Scientist: The target is a class I SAM-dependent methyltransferase from Actinomycetes.

Target sequence: MALTEGPDALAPARALELGCGTGTNAVYLARHGWQVTAVDLVDRAVRRAREKAEGADGAGAGVTVLCGDATRLNEVGVPGPYDLFFDLSCYCGIPPHRRDAYAAGLTERASPGARLLMFGYGPEAFDDPISGGTVDELRARFTGWQLVDVTPGTNTVLTFWFTLFRER

Starting minibinder sequence: PLLREEDDDTVVLRNEDGKVLMRLTIDFDKGKPYLEVSDEFSKEKKQEAIEQAQKLYELELKRVDPKKPFGRLEIIHGVAIKLYRILR

Modelled complex:
Amino acid sequence: MALTEGPDALAPARALELGCGTGTNAVYLARHGWQVTAVDLVDRAVRRAREKAEGADGAGAGVTVLCGDATRLNEVGVPGPYDLFFDLSCYCGIPPHRRDAYAAGLTERASPGARLLMFGYGPEAFDDPISGGTVDELRARFTGWQLVDVTPGTNTVLTFWFTLFRER
Amino acid sequence: PLLREEDDDTVVLRNEDGKVLMRLTIDFDKGKPYLEVSDEFSKEKKQEAIEQAQKLYELELKRVDPKKPFGRLEIIHGVAIKLYRILR
Repeated sequence: MALTEGPDALAPARALELGCGTGTNAVYLARHGWQVTAVDLVDRAVRRAREKAEGADGAGAGVTVLCGDATRLNEVGVPGPYDLFFDLSCYCGIPPHRRDAYAAGLTERASPGARLLMFGYGPEAFDDPISGGTVDELRARFTGWQLVDVTPGTNTVLTFWFTLFRER
Repeated sequence: PLLREEDDDTVVLRNEDGKVLMRLTIDFDKGKPYLEVSDEFSKEKKQEAIEQAQKLYELELKRVDPKKPFGRLEIIHGVAIKLYRILR
């Protein structure tokens, strides 16, 4: 992952993971020096994520896991700002009518020049284009961000990595 | 439909009403996928999806190393969406 490892990796700072599940990726980021806030809707997943962070030999001290709805970050109590937003299949699981609120919540918490790294689905993944994210949809909802990279995730064109850049 | 991780090695596909359409678990240590499919799909399509799961997993391995960061994520989502395309 070029943003988090290798010669072009970002300098670690503050990261927010949306839809963190059991925390595998939050701990990965913390091991690379990030201070991570992680959010998941499911209470059991949050408990497992906290346990995983506690078992990560000091790296877990950089992980804070909160239980709540990623489309309602004020109610969850997520502070800001963040320099990296990590969305691994969270967006595509959000009902379309909540996606603008999601984008606004991230936008409110973005430092100038922040990046959003999203793993999601392209338009051919499902028969219903509204069920997946598309380039046009991301551009329309993430106003004030620039979509700067779209890379296939697998050996098909069904999954993609999207990188959005916060333009100030 | 909505595809979500349920655990490190499990993804669940749900329809708009929240009903589970399929659940894919991959045991990466044994290299073995396990697939549960809703009864609303035809018996023939369910059988085909179950039979294809191993082959689809092995095809994803040719592109993606499960030991690299996010490699397991890419594999399990790639297999899951291809299985859904068989089912529909």

All structures and effects on binding here are computed, not measured.

D8E in the binder: keep or toss, binding-wise?

Colleague: Either; predicted binding is unaffected. The binder's loop residue Asp8 forms a salt bridge with target Lys52 and hydrogen bonds to target Thr22 and Thr24. The longer glutamate keeps the charge and loses only the Thr22 bond among these. The starting design remains our reference.

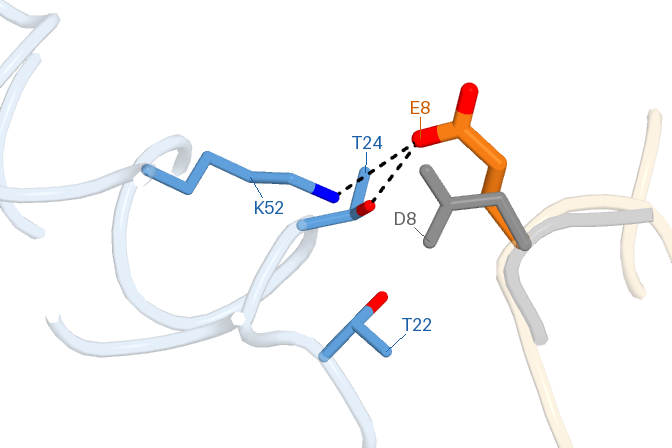
D8E beside target Thr22, Thr24 and Lys52, with the old side chain gray, the new one orange and target residues blue. Each close-up shows one of several predicted models, with close polar atoms joined by dashes; some don't hold up in repeat predictions, and the text doesn't count them.

Scientist: If we introduce R63L and H77M, should we expect the binder to improve?

Colleague: No, expect no meaningful change. In the binder's first helix, Leu63 still touches target Asn155 but loses arginine's bond to the target's Thr154 backbone. In its second helix, Met77 packs against target Ser89 and Tyr121, where histidine makes hydrogen bonds. Those bonds appear replaceable. Neither mutation is kept.

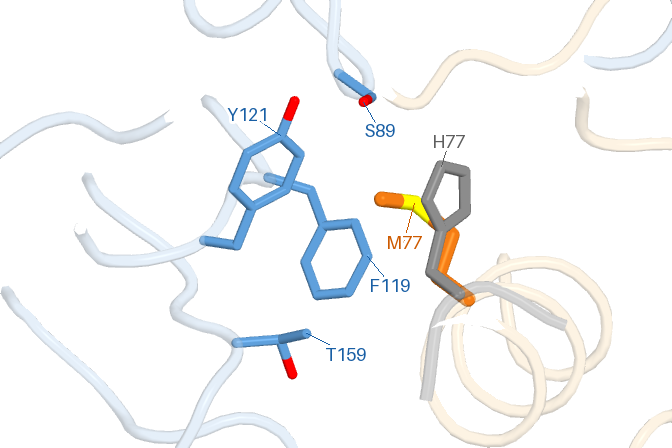
H77M with target Ser89, Phe119, Tyr121 and Thr159.

Scientist: Is L2F a neutral change as far as binding goes?

Colleague: Yes, it is predicted to be neutral. Leucine and phenylalanine both rest against target Gly93 from the binder's first strand. The larger ring finds no additional partner, and the reference stands.

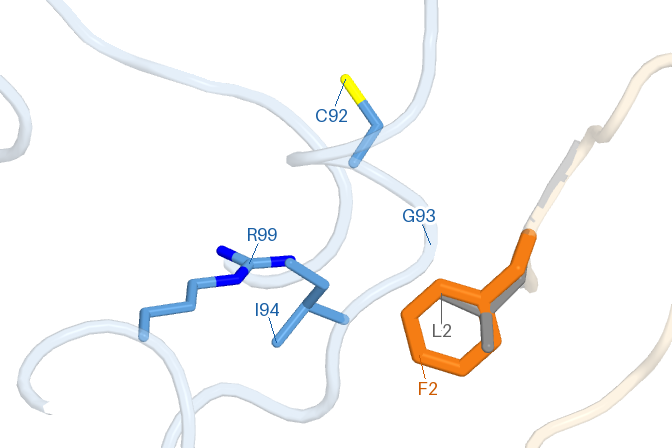
L2F near target Cys92, Gly93, Ile94 and Arg99.

Scientist: Tighter or looser binding after F70K?

Colleague: Much looser, by prediction. The binder's loop residue Phe70 nestles among target Met1, Asn25, Tyr28, Phe86, Leu88 and Trp161. The lysine design cannot be placed reliably, so its contacts are unknown, but a charged chain probably suits this largely hydrophobic pocket poorly. We retain phenylalanine.

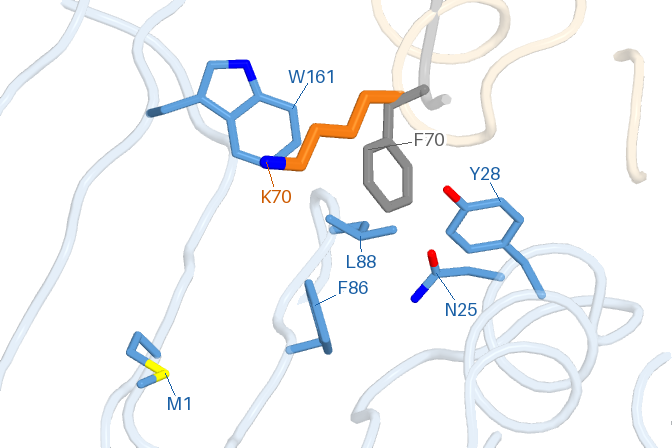
F70K among target Met1, Asn25, Tyr28, Phe86, Leu88 and Trp161.

Scientist: Is binding impaired by E74Q?

Colleague: No, modelled binding is preserved. On the binder's second helix, glutamine hydrogen bonds to target Trp161 just as glutamate does, while some packing shifts from target Phe119 and Gly153 to Thr154. The negative charge seems unnecessary. The reference is unchanged.

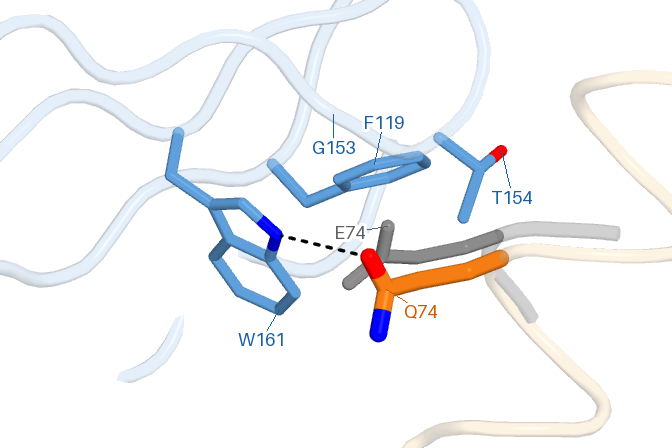
E74Q with target Phe119, Gly153, Thr154 and Trp161.

Scientist: With L3I and F70R, does the binder become less sticky toward the target?

Colleague: Yes, it is predicted to be less sticky. Binder Ile3 gains backbone hydrogen bonds from the first strand to target Cys92 and Gly93, but binder Arg70 touches only Leu88 of the target's pocket. Lost aromatic packing is the likely cost, although the pair doesn't isolate it. Both are dropped.

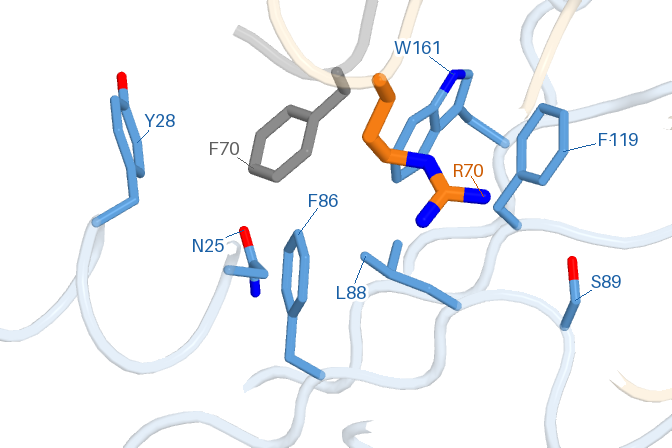
F70R among target Asn25, Tyr28, Phe86, Leu88 and Trp161.

Scientist: P69D: keep or toss?

Colleague: Either, as computed binding hardly moves. The binder's loop residue Pro69 lies against target Glu5 and Tyr28. Aspartate instead hydrogen bonds to target Leu3, Thr4 and Tyr28, perhaps only repaying the cost of shedding its water. Proline stays in the reference.

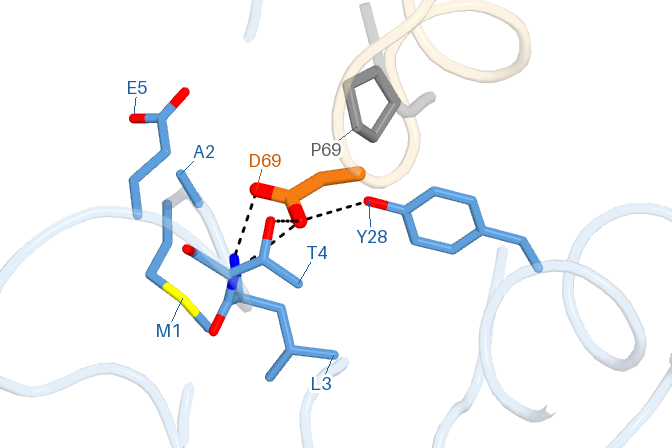
P69D beside target Met1 through Glu5 and Tyr28.

Scientist: Should we expect an improvement from D8N together with F70Q?

Colleague: No, expect a decline. The binder's placement is too uncertain to read new contacts. Binder Asn8 lacks the charge for a salt bridge to target Lys52, and binder Gln70 offers the hydrophobic pocket a polar amide instead of a ring. Either could contribute, and neither is adopted.

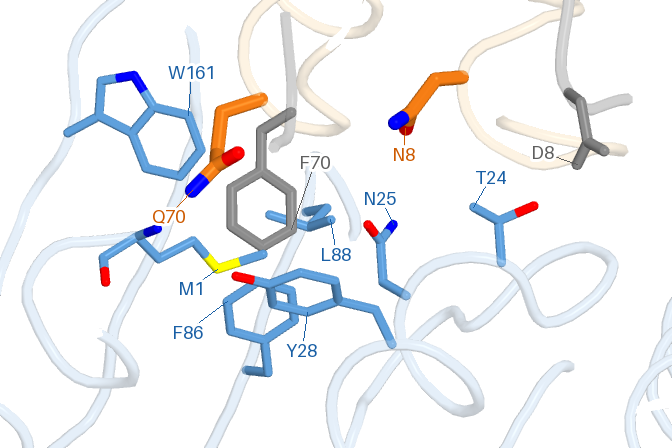
F70Q and D8N with target Thr24, Asn25, Tyr28, Phe86, Leu88 and Trp161.

Scientist: Is L13M plus I81V neutral for binding?

Colleague: Yes, neutral in the prediction. On the binder's second strand, Met13 only grazes target Phe126, which leucine packs against. On its second helix, Val81 keeps isoleucine's contacts with target Tyr121, Ala125, Phe126 and Leu158, so a smaller branched side chain seems sufficient. The reference holds.

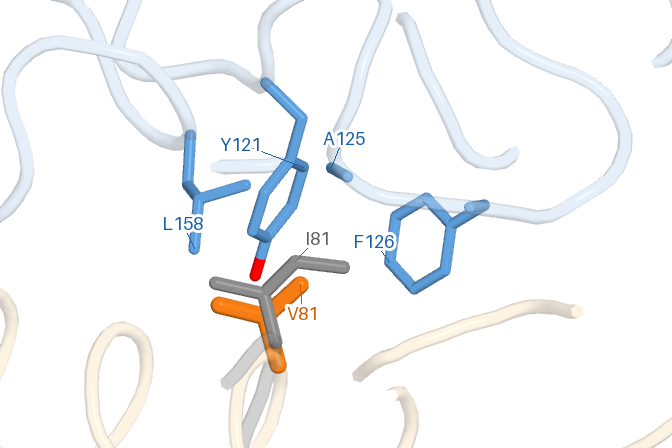
I81V against target Tyr121, Ala125, Phe126 and Leu158.

Scientist: Tighter or looser after P69Y?

Colleague: Neither, really, as modelled. Binder Tyr69 keeps proline's contact with target Tyr28 and hydrogen bonds to target Asn25, but neighboring binder Phe70 loses touch with both. Gain and loss may cancel, and the mutation is set aside.

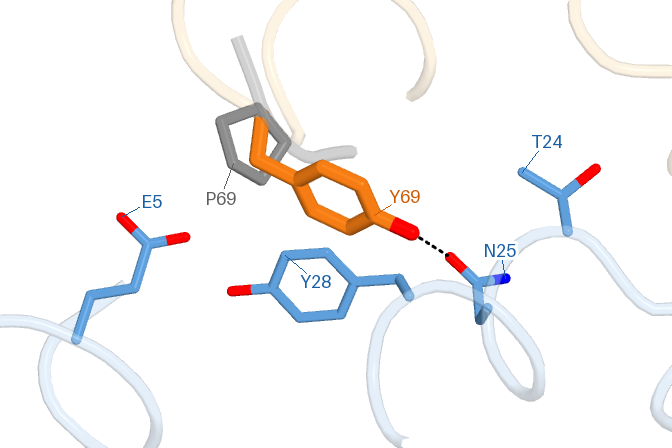
P69Y near target Glu5, Thr24, Asn25 and Tyr28.

Scientist: Is binding impaired by E5K with H77F?

Colleague: Not at all; predicted binding is greatly enhanced. On the binder's first strand, Glu5 has no lasting contact, whereas Lys5 lies against target Leu88 and bonds through its backbone to target Ser89. Binder Phe77 trades histidine's hydrogen bonds for packing against target Ser89 and Tyr121, while still touching target Phe119.

A nonpolar ring plausibly suits those aromatic neighbors, and the strand may sit better, even though binder Arg4 loses its salt bridge to target Asp40. The credit belongs to the pair, which becomes the new reference.

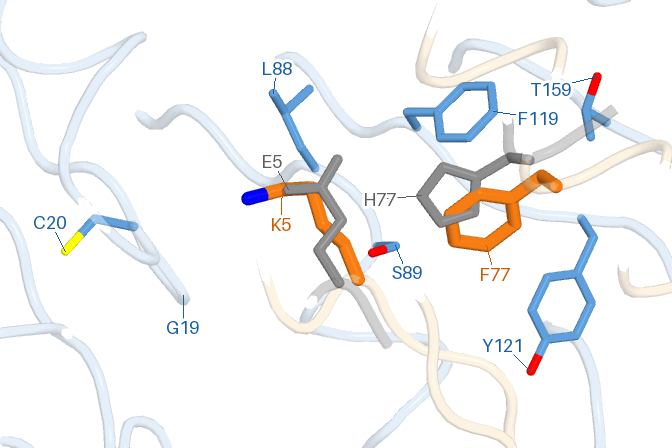
H77F and E5K with target Leu88, Ser89, Phe119 and Tyr121.

Scientist: Does V64T make the binder less sticky?

Colleague: No, it is expected to be equally sticky. The binder's loop residue Val64 just brushes target Thr154. Threonine, similar in shape but with a hydroxyl, packs and hydrogen bonds there, while a few contacts elsewhere fade. We stay with valine.

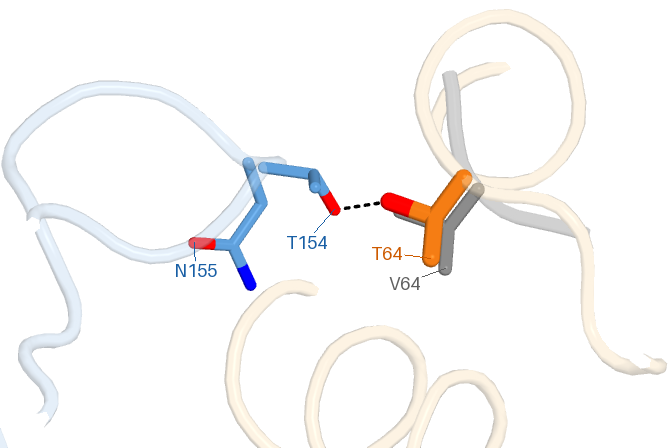
V64T beside target Thr154 and Asn155.

Scientist: L73P with I81Y: keep or toss?

Colleague: Toss; predicted binding worsens sharply, and no dependable bound structure emerges. In the reference, binder Leu73 meets target Leu88, Phe119 and Trp161, and binder Ile81 meets target Ala125, Phe126 and Leu158. Both sit on the second helix. Proline may distort that helix and tyrosine may crowd its site, but their effects can't be separated.

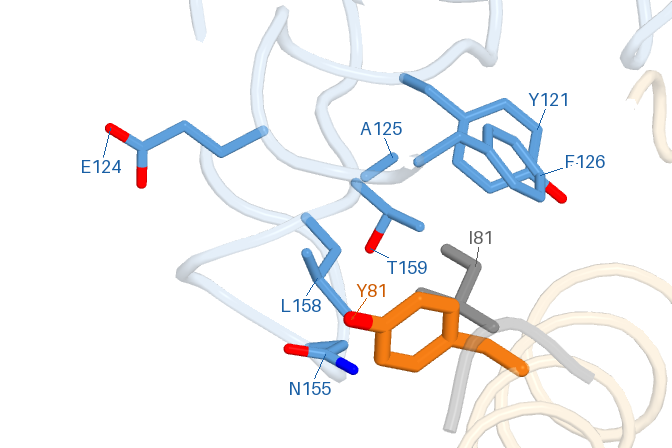
I81Y among target Tyr121, Ala125, Phe126 and Leu158.

Scientist: If we introduce F77Y, should the binder improve?

Colleague: No, expect it to decline. Tyrosine retains the ring's packing and adds a hydrogen bond to target Ser89, but binder Lys5 loses its own bond to that serine and its contact with target Leu88. The hydroxyl may unsettle the binder's first strand. Phenylalanine stays.

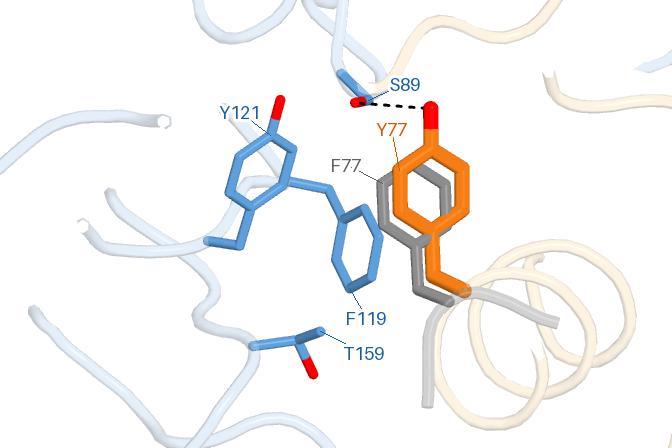
F77Y with target Ser89, Phe119, Tyr121 and Thr159.

Scientist: Is P69K a neutral change?

Colleague: No, it is predicted to be beneficial. In the current reference, binder Pro69 has no persistent partner, while lysine lies against target Tyr28. Its long chain and positive charge can both suit an aromatic ring. Aspartate and tyrosine also reach that ring in the starting background without benefit, so contact alone seems insufficient. P69K joins E5K and H77F in the reference.

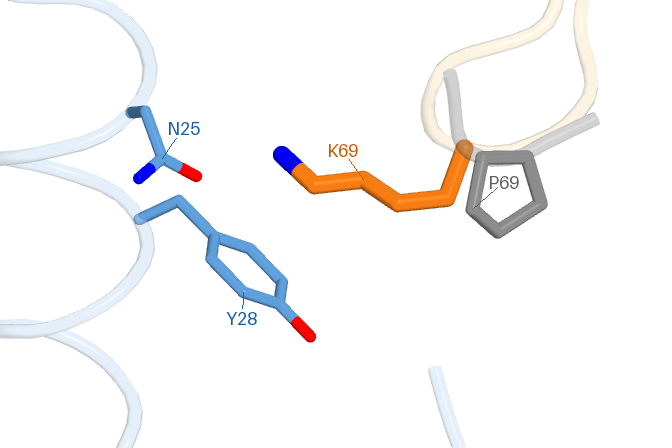
P69K beside target Asn25 and Tyr28.

Scientist: Tighter or looser with L2A and K69E?

Colleague: Far looser, according to the prediction. Binder Leu2 packs against target Gly93 and Ile130, whereas alanine only skims the surface, and binder Lys5 loses its backbone bond to target Ser89. Binder Glu69 still touches target Tyr28 and hydrogen bonds to it and to target Thr4. Reduced strand packing, the charge reversal or both could be responsible. Neither is carried forward.

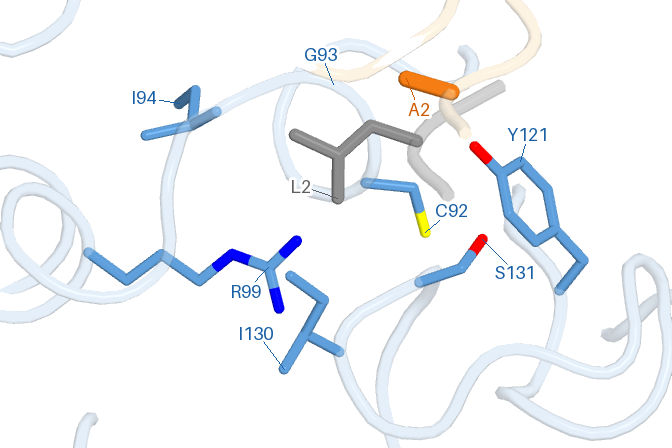
L2A near target Cys92, Gly93, Tyr121 and Ile130.

Scientist: Does R63Q impair binding?

Colleague: No, computed binding is preserved. Binder Arg63 rests on target Asn155, while glutamine makes only glancing contact with target Thr154 and Asn155. As with the leucine design, this position seems to contribute little. The reference keeps arginine.

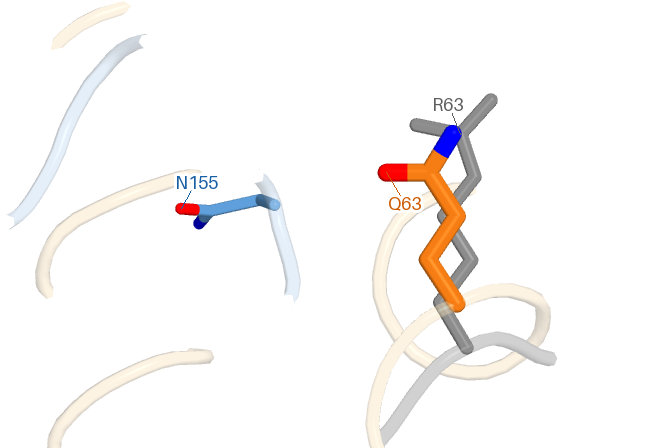
R63Q beside target Asn155.

Scientist: With R88F, does the binder become less sticky?

Colleague: Yes, less sticky in the prediction. Arg88, at the binder's tail, hydrogen bonds to the backbone of target Phe126. Phenylalanine's side chain cannot donate that bond and finds no stable packing in exchange, which probably explains the loss. Arginine is retained.

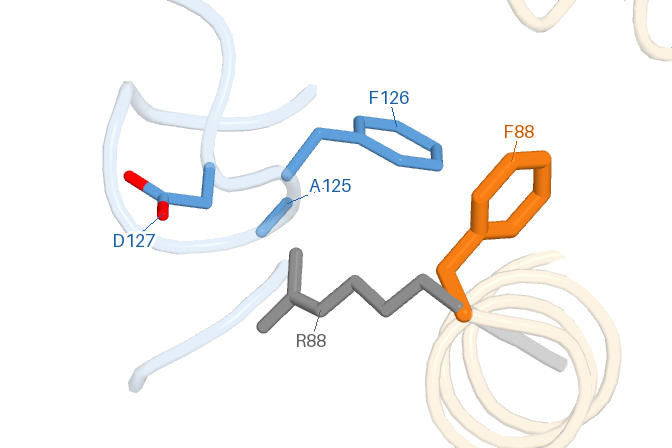
R88F near target Ala125, Phe126 and Asp127.

Scientist: Which design is best overall?

Colleague: The one carrying E5K, P69K and H77F. Its predicted binding is far better than the starting design's, and its interface is modelled with confidence.

Final sequence: PLLRKEDDDTVVLRNEDGKVLMRLTIDFDKGKPYLEVSDEFSKEKKQEAIEQAQKLYELELKRVDPKKKFGRLEIIFGVAIKLYRILR

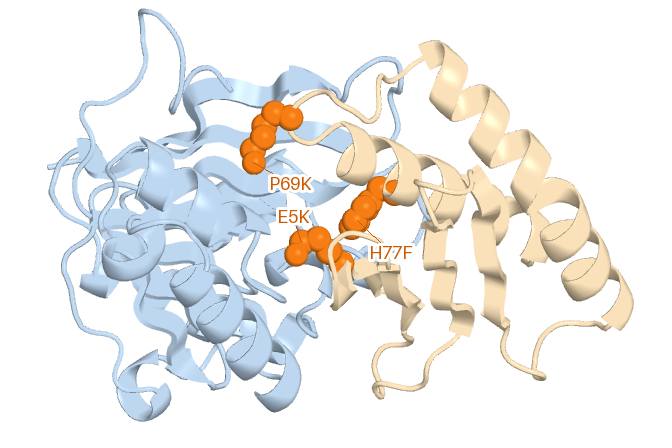
The final complex, with the target pale blue, the binder pale orange and the E5K, P69K and H77F side chains as orange spheres.

Scientist: What does this target want from a binder?

Colleague: The predictions favor a hydrophobic center. Binder Phe70 fills the pocket around target Phe86, Leu88 and Trp161, binder Leu73 and Phe77 cover target Phe119, and a branched side chain at binder position 81 meets target Phe126 and Leu158.

Around that center, they favor a bulky nonpolar residue at binder position 2, binder Lys5 near target Leu88 and Ser89 in combination with binder Phe77, binder Lys69 against target Tyr28, and binder Arg88 bonding to the target's backbone. Binder positions 8, 63, 64 and 74 tolerate some substitution, and extra hydrogen bonds alone promise little.

In the binder, they argue against lysine at 70, tyrosine at 77 and phenylalanine at 88. On the less direct evidence of paired mutations, they also discourage other polar residues at 70, proline at 73 with tyrosine at 81, and alanine at 2 with glutamate at 69.